# Editing a nanobody against Salmonella profilin

The target was a protein from Salmonella enterica annotated as profilin.

Target sequence: MQHVDIRSQIITGAWEIDSDMKFCELHGDVAEVFNDATKSFVGVKYSPVLYVGKQVVSGCNYMFVCKQILSTEHKDTHVVKMVVYKPVAGKAEILSVEQLL

Starting nanobody: QVQLVESGGGLVQAGGSLRLSCAASGFTSDNYYTWWYRQAPGKEREWVAAIRWGSGSTWYADSVKGRFTISRDNAKNTVYLQMNSLKPEDTAVYYCNVNALRRRGGFDNYWGQGTQVTVSA

The two are predicted to dock like this:
């Protein structure tokens, strides 16, 4: 059972689900974290679909579902699960990208 | 440490063939794309082809479709670009780029130094 800070009692593995998550909207520091981690890629563009939740570590991990849009001529697109790490000081970094579709 | 080494460029007559290689180290096999780009003198860098390591899926720019084939050798961590029926307009410096997870975390882009392809009329 995961930790859920709003809609349920526990987030398994210390993940806190954002019970107010909204499709295609990121706000505040979560938006900054996503943009910081994803802004500079060549060949691939990430567009957020859903911010799922966060996990406190030395810093914070953030989980997203997003579109992975390839810079191919036809904008070939995948749906991915992404985890971004934001350290206490420094730049946010993508830790993992798992293709869902 | 992540490194990319391109090779296989050279001078070739129109209609000829070349095979470019992009050898990579320091990545995991599950998490990356290899891209080929090219840049002719005085022009913007343009995308040529891509391959996804996990699935082997491939993509091509319309200008090279049917003439170029991208492939991989997982044992050597090497991606190849087979270029057939070359035309003078294919003349460019060819660059590989890898979007990959580093061994110590972090997802990033890595560029090779480029290899020159020159196609004479």
């Amino acid at each position: 059972m995961q930790h859920v800070d709003i809609r349920s009692q526990i987030i398994t593995g210390a993940w806190e689900i954002d019970s107010d998550m909204k499709f295609c909207e990121l706000h505040g520091d979560v938006a900054e974290v996503f943009n910081d981690a994803t802004k500079s890629f060549v060949g691939v563009k990430y567009s957020p679909v859903l911010y799922v939740g966060k996990q406190v570590v030395s810093g914070c991990n953030y989980m997203f579902v997003c579109k992975q849009i390839l810079s191919t001529e036809h904008k070939d697109t995948h749906v991915v699960k992404m985890v971004v790490y934001k350290p206490v000081a420094g730049k946010a970094e993508i830790l993992s990208v798992e293709q869902l579709l | 440490q992540v490194q990319l080494v391109e090779s296989g460029g050279g001078l070739v007559q129109a209609g000829g063939s070349l095979r470019l290689s992009c050898a990579a180290s320091g990545f995991t096999s599950d998490n990356y794309y290899t891209w080929w780009y090219r840049q002719a003198p005085g022009k913007e860098r343009e995308w040529v082809a891509a391959i996804r390591w996990g699935s082997g899926s491939t993509w091509y720019a319309d200008s090279v479709k049917g003439r170029f084939t991208i492939s991989r050798d997982n044992a050597k961590n090497t991606v190849y670009l087979q270029m057939n029926s070359l035309k003078p307009e294919d003349t460019a410096v060819y660059y590989c780029n890898v979007n990959a997870l580093r061994r110590r975390g972090g997802f990033d882009n890595y560029w090779g130094q480029g290899t020159q392809v020159t196609v004479s009329a």

The target site spanned strands carrying Val44, Tyr46, Gln68, Leu70, His78, Glu93 to Val97 and Gln99, along with loop residues Ser40 to Gly43, Ser71 to Glu73 and Asp76. Numbering runs sequentially along each chain and follows no antibody scheme.

All structures and outcomes here were computed, not measured, and real binding may differ. Each mutant was compared with the parent sequence, meaning the best design up to that point. The starting nanobody had no reliable placement on the target.

## Tyr33His + Trp35Ser + Phe107Met

This mutant was predicted to bind worse. It replaced large aromatics in CDR1 and CDR3 with smaller or more flexible side chains, possibly removing useful packing surface. Neither it nor the parent sequence docked convincingly, so no contact could be blamed.

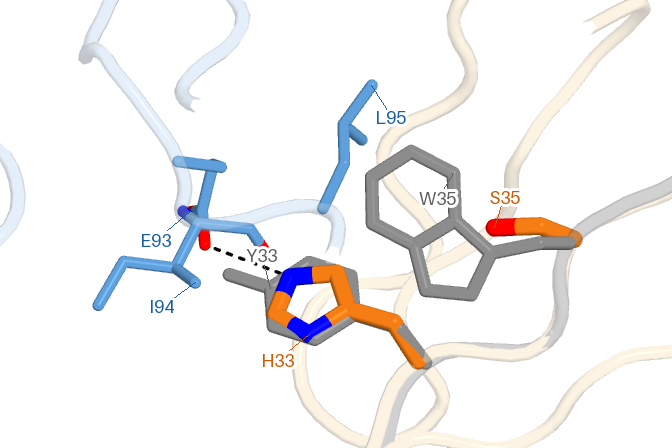
Tyr33His and Trp35Ser near target Glu93, Ile94 and Leu95, with the old binder laid onto the new pose (old side chains gray, new ones orange, target residues blue). Only one of the repeated predictions is pictured each time, with dashes for its possible hydrogen bonds; a bond that most other predictions lack is treated as absent in the text.

## Tyr33Phe + Asn99His

Removing a hydroxyl in CDR1 while adding an imidazole in CDR3 was expected to reduce affinity. The binding mode remained uncertain, leaving no contacts to explain the result.

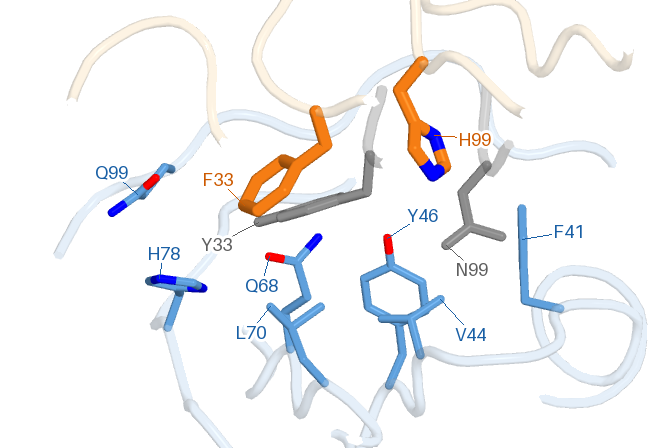
Tyr33Phe and Asn99His with target Phe41, Val44, Tyr46, Gln68, Leu70 and His78.

## Tyr33Asp + Gly106Lys

These edits were expected to hurt binding. They put an acid in place of a CDR1 ring and a long basic side chain on a flexible CDR3 position. Again the nanobody found no dependable pose, and the cause stayed unclear.

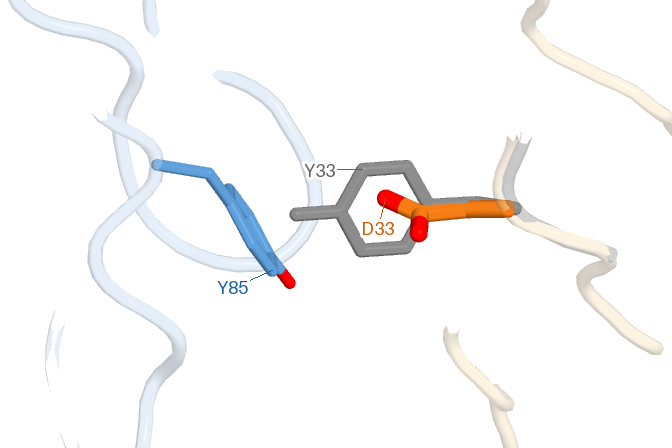
Tyr33Asp near target Tyr85, with the old binder laid onto the new pose.

## Asn31Arg + Tyr33Phe

This CDR1 pair was predicted to bind better, and it became the parent sequence. A defined complex emerged, with binder Phe33 resting on target Val44 and Leu70, a hydrophobic patch well suited to a plain phenyl ring. Binder Arg31 made no persistent contact. It was tempting to credit the ring, but Tyr33Phe had already appeared in a losing mutant and was never tested alone.

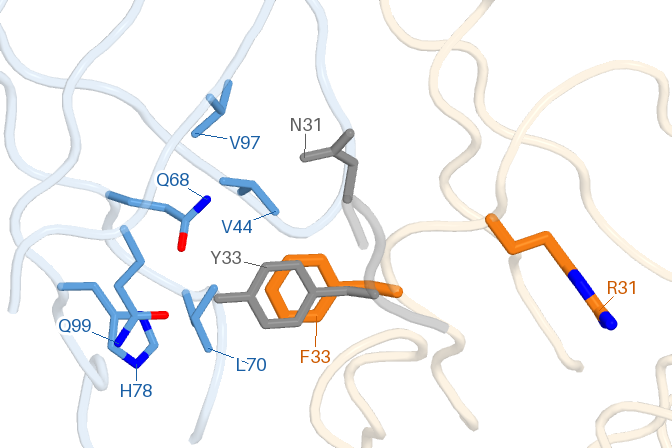
Tyr33Phe and Asn31Arg with target Val44, Gln68, Leu70, His78, Val97 and Gln99.

## Trp35Thr + Arg102Tyr + Gly106Met

Together these were expected to reduce affinity sharply. In the parent sequence, CDR1 Trp35 lay against target Gly43 and Leu70. In CDR3, Arg102 formed a salt bridge with target Glu93, and the backbone of Gly106 hydrogen-bonded to that of target Ile94. The mutant no longer docked reliably. Threonine could hardly cover the area of an indole, tyrosine lacked the charge, and methionine may have restricted the loop, so any of the edits could have contributed.

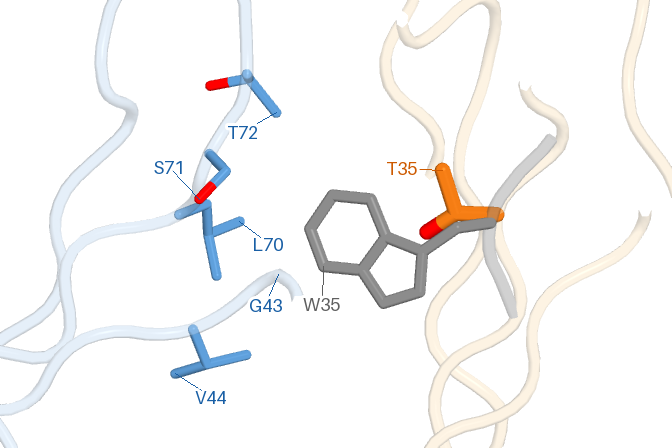
Trp35Thr beside target Gly43, Val44, Leu70 and Thr72, with the mutant laid onto the earlier pose.

## Arg52Thr + Asn97Glu + Phe107Arg

The mutant was predicted to bind much worse, and its placement became uncertain. Binder Arg52 in CDR2 had only grazed target Gln99, as had Asn97 in CDR3 with target Val42. CDR3 Phe107, by contrast, had nestled among target Phe41, Ile94 and Val97. Putting a charge into that greasy cluster was the likeliest problem, though it was not isolated.

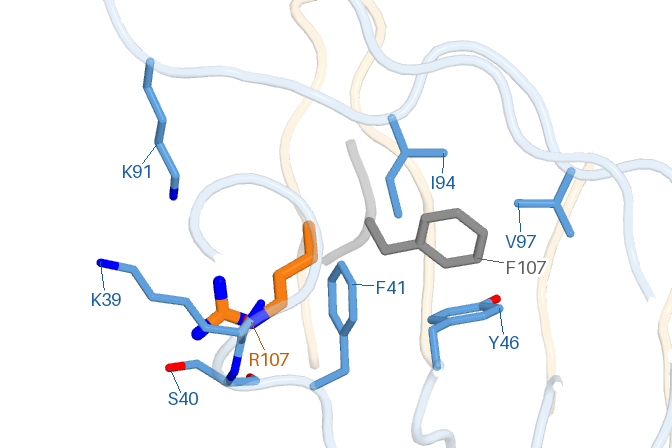
Phe107Arg among target Phe41, Tyr46, Ile94 and Val97, with the mutant laid onto the earlier pose.

## Asn99His

On its own, this CDR3 edit was expected to hurt binding badly. Binder Asn99 had hydrogen-bonded to the backbone of target Val42, and with histidine there the pose was no longer trustworthy. Histidine can also form hydrogen bonds, so the bulkier ring may simply have fitted poorly in this particular parent sequence.

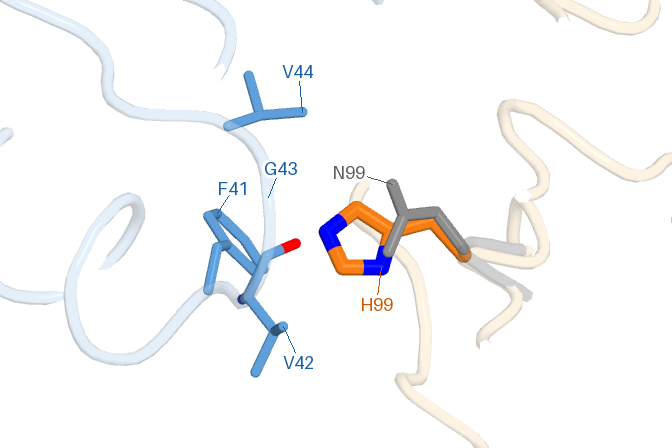
Asn99His beside target Phe41, Val42, Gly43 and Val44, with the mutant laid onto the earlier pose.

## Arg52Tyr + Phe107Tyr

These edits were expected to enhance affinity and were carried forward. Binder Tyr107 kept the ring contacts with target Phe41, Ile94 and Val97, and added both packing and a hydrogen bond with target Tyr46. Tyrosine plausibly suited a hydrophobic pocket with a polar partner at its rim. Binder Tyr52, like the arginine before it, only brushed target Gln99.

The wider interface shifted too. Binder Tyr37 settled on target Val42, and binder Asn109 on target Phe41. Meanwhile binder Tyr32 lost its hydrogen bond to target Gln68, Phe33 left target Val44, and Arg102 gave up its salt bridge with target Glu93, which evidently was dispensable here.

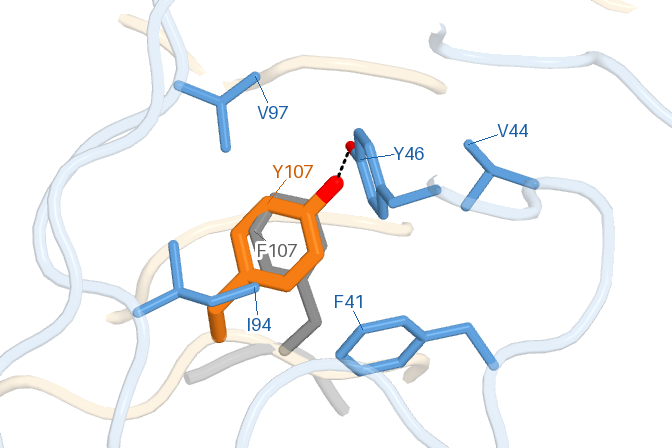
Phe107Tyr with target Phe41, Val44, Tyr46, Ile94 and Val97.

## Leu101Phe + Tyr107Phe + Asn109Asp

A large drop in affinity was predicted for this CDR3 mutant, which had no dependable pose. Binder Leu101 had made only glancing contact with target Ile94 and Leu95. Tyr107Phe removed the hydroxyl that bonded to target Tyr46, though phenylalanine had supported docking before. Binder Asn109 had packed against target Phe41 and Val42 and hydrogen-bonded to the Val42 backbone. Aspartate has the same shape but no side-chain donor, and its charge may have been unwelcome there.

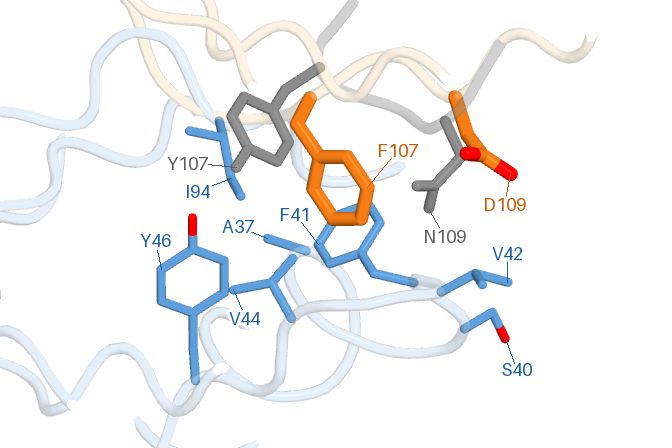
Tyr107Phe and Asn109Asp near target Ser40, Phe41, Val42, Tyr46 and Ile94, with the mutant laid onto the earlier pose.

## Tyr32Met + Asn109Ile

This pair was predicted to bind far worse, again without a settled pose. CDR1 Tyr32 had no steady target contact in the parent sequence, so suspicion fell on position 109. Isoleucine offered hydrophobic surface for target Phe41 and Val42, but no amide to bond with the backbone. An indirect effect of Met32 could not be excluded.

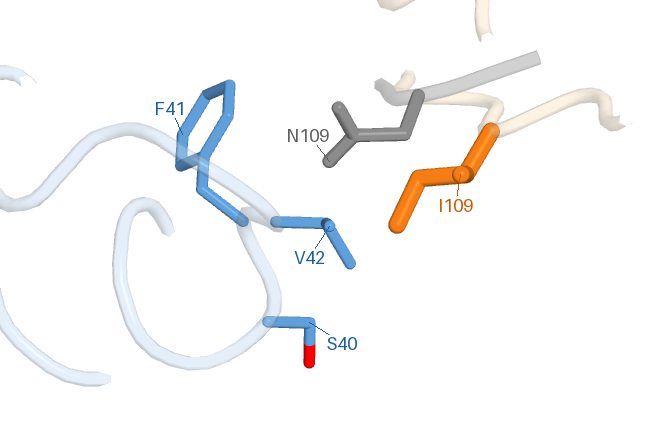
Asn109Ile beside target Ser40, Phe41 and Val42.

## Arg31Phe + Gly54Leu + Asn99His

This combination was expected to enhance affinity greatly, and it became the parent sequence. Binder Asn99 had by now been only loosely touching target Phe41, Val42, Val44 and Tyr46. His99 packed on Phe41 and Val44 and hydrogen-bonded to the Val42 backbone, supplying a ring face and a polar group at once. CDR2 Leu54 just reached target Gln99, while CDR1 Phe31 stayed off the target.

Elsewhere, binder Trp35 gained packing on target Val44, and Tyr52 packed on target His78 and bonded to Gln99. Binder Trp47, Trp59 and Tyr107 lost packing on target Glu73, His78 and Tyr46, respectively. Since Asn99His had fared badly earlier, its fit apparently depended on the accompanying edits, on Tyr52 and Tyr107, or on both.

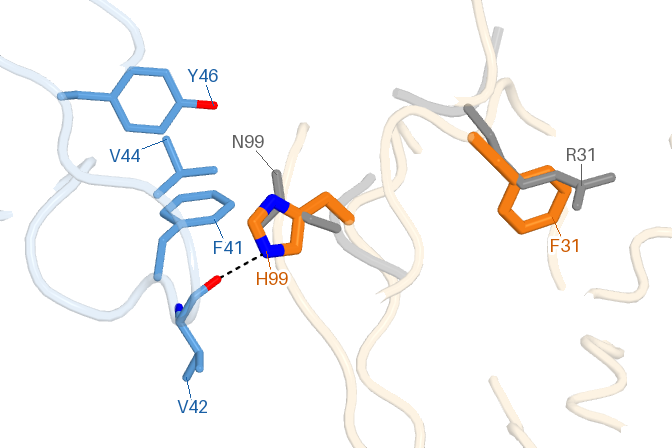
Asn99His and Arg31Phe with target Phe41, Val42, Val44 and Tyr46.

## Gly105Ser + Asp108Glu + Asn109Val

These CDR3 edits were expected to hurt binding considerably. Binder Ser105 skimmed target Glu93 as glycine had, and Glu108 lost the aspartate's light contact with target Ser40 and Phe41. Binder Val109 still packed on Phe41 but lacked the hydrogen bond to the Val42 backbone, pointing again to the amide. Binder Trp35 also slipped off target Val44. A bond from binder Tyr32 to target Gln68 and renewed packing of Tyr107 on target Tyr46 did not compensate.

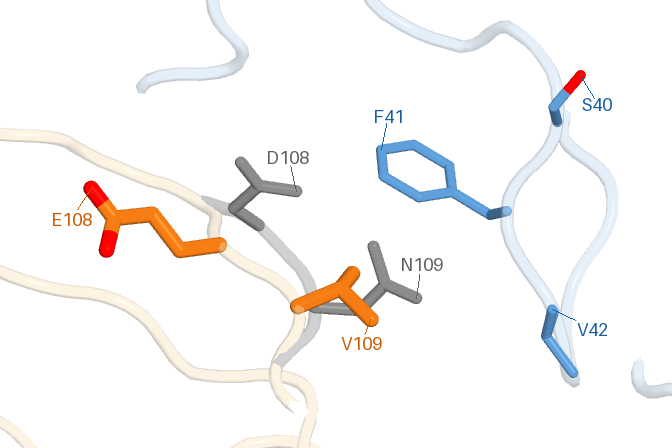
Asn109Val and Asp108Glu beside target Ser40, Phe41 and Val42.

## Phe33Thr + Leu101Tyr + Gly106Lys

The prediction was for much worse binding, with no reliable docking. Binder Phe33 had packed on target Gln68 and Leu70, which a short threonine would struggle to reach. In CDR3, Leu101 had lightly touched target Ile94 and Leu95, and Gly106 target Glu93 and Ile94. Losing the ring and crowding the glycine position were both plausible causes.

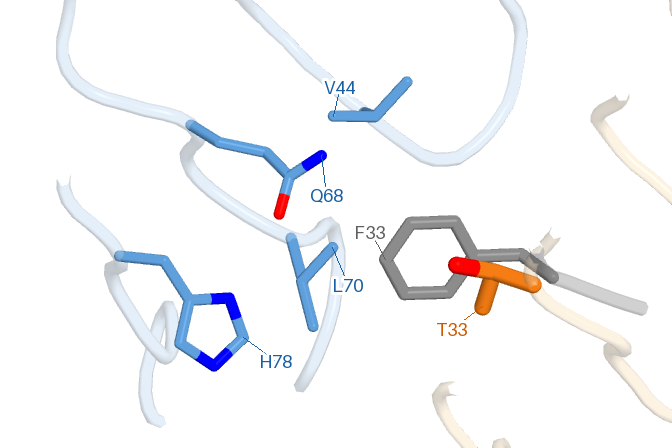
Phe33Thr with target Val44, Gln68, Leu70 and His78.

## Asp30Lys

This single CDR1 edit was expected to help binding and was kept. Neither aspartate nor lysine made steady contact with the target, so contacts did not explain the gain. The charge reversal may have altered long-range electrostatics or the shape of the loop.

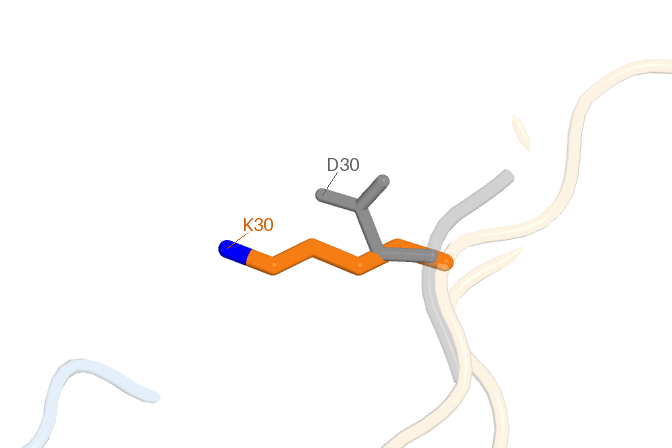
Asp30Lys, with no target residue close enough to be drawn.

## Phe33Tyr + Leu101Phe + Tyr107Phe

The mutant was predicted to bind worse. Binder Tyr33 retained packing on target Val44, Gln68 and Leu70, traded packing on His78 for a hydrogen bond, and also bonded to Gln68. Binder Phe101 packed on target Leu95 and Ser96, where leucine had barely reached Leu95. Binder Phe107 kept its hydrophobic contacts and its backbone bond with target Ile94, but lost the bond to target Tyr46. That loss may have outweighed the gains, or the new contacts may have carried costs of their own.

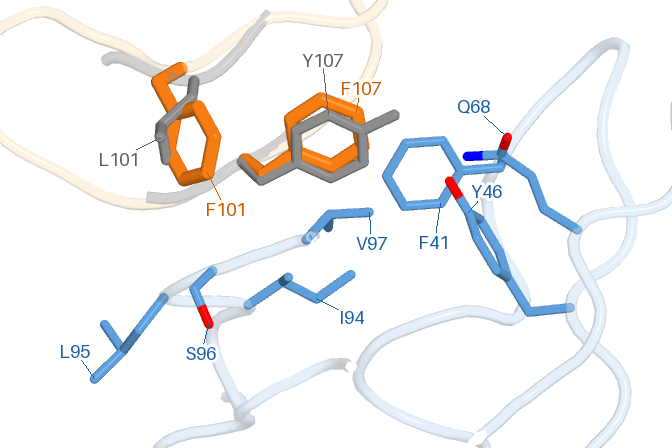
Tyr107Phe and Leu101Phe with target Phe41, Tyr46, Ile94, Leu95, Ser96 and Val97.

## Tyr52Arg + Leu101Tyr

These edits were expected to reduce affinity. Binder Arg52 preserved the hydrogen bond to target Gln99 but lost the ring's packing on His78 and Gln99. Binder Tyr101 packed on target Ser96 and bonded to the Val97 backbone, while binder Tyr32 lost its own bond to that backbone, suggesting competition. Binder Phe33 came off target His78, and Tyr107 lost its bond to target Tyr46. The return of the salt bridge between binder Arg102 and target Glu93 did not offset these losses.

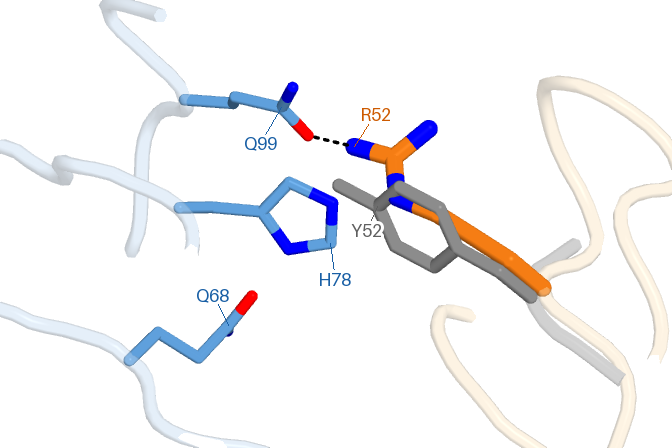
Tyr52Arg with target Gln68, His78 and Gln99.

## The best design

The best design carried Asp30Lys + Asn31Phe + Tyr33Phe + Arg52Tyr + Gly54Leu + Asn99His + Phe107Tyr. It was predicted to bind far better than the start, through a confidently modelled interface.

Final sequence: QVQLVESGGGLVQAGGSLRLSCAASGFTSKFYFTWWYRQAPGKEREWVAAIYWLSGSTWYADSVKGRFTISRDNAKNTVYLQMNSLKPEDTAVYYCNVHALRRRGGYDNYWGQGTQVTVSA

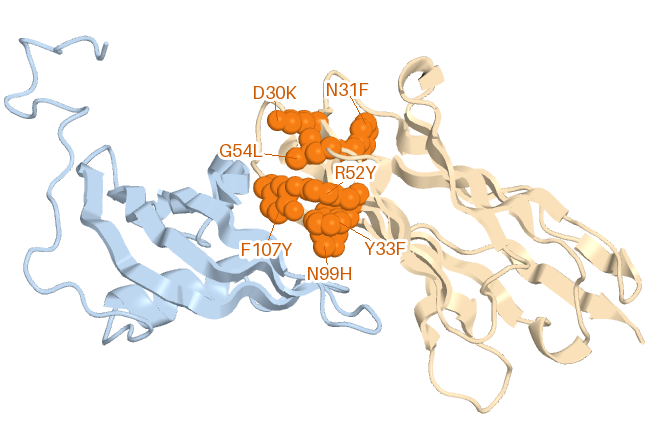
The whole final complex, with the target pale blue, the binder pale orange and side chains that differ from the start as orange spheres.

## What this target wants from a binder

The predictions favored aromatic coverage of neighboring hydrophobic patches. Binder Phe33 and Trp35 covered target Val44 and Leu70, while Tyr107 sat among target Phe41, Ile94 and Val97 and bonded to Tyr46. Binder Tyr52 supplied both a ring and a hydrogen bond at the patch formed by target His78 and Gln99.

They also favored polar partners for the target's backbone. Binder Asn109 bonded to Ser40 and Val42, His99 to Val42, Tyr37 to Gly43 and Tyr32 to Val97, although histidine at 99 worked only in the later background. Around the edge, binder Trp47 and Trp59 met target Thr72, Trp111 covered target Val42, and Lys65 paired with target Glu73. Lysine was preferred over aspartate at binder position 30, without any direct contact.

The modelled results argued against small or charged residues at binder positions 33, 35 and 107, against replacing Gly106 or Asn109, and against bulky rings at 101. Those warnings came from combined edits, so they describe trends rather than isolated effects.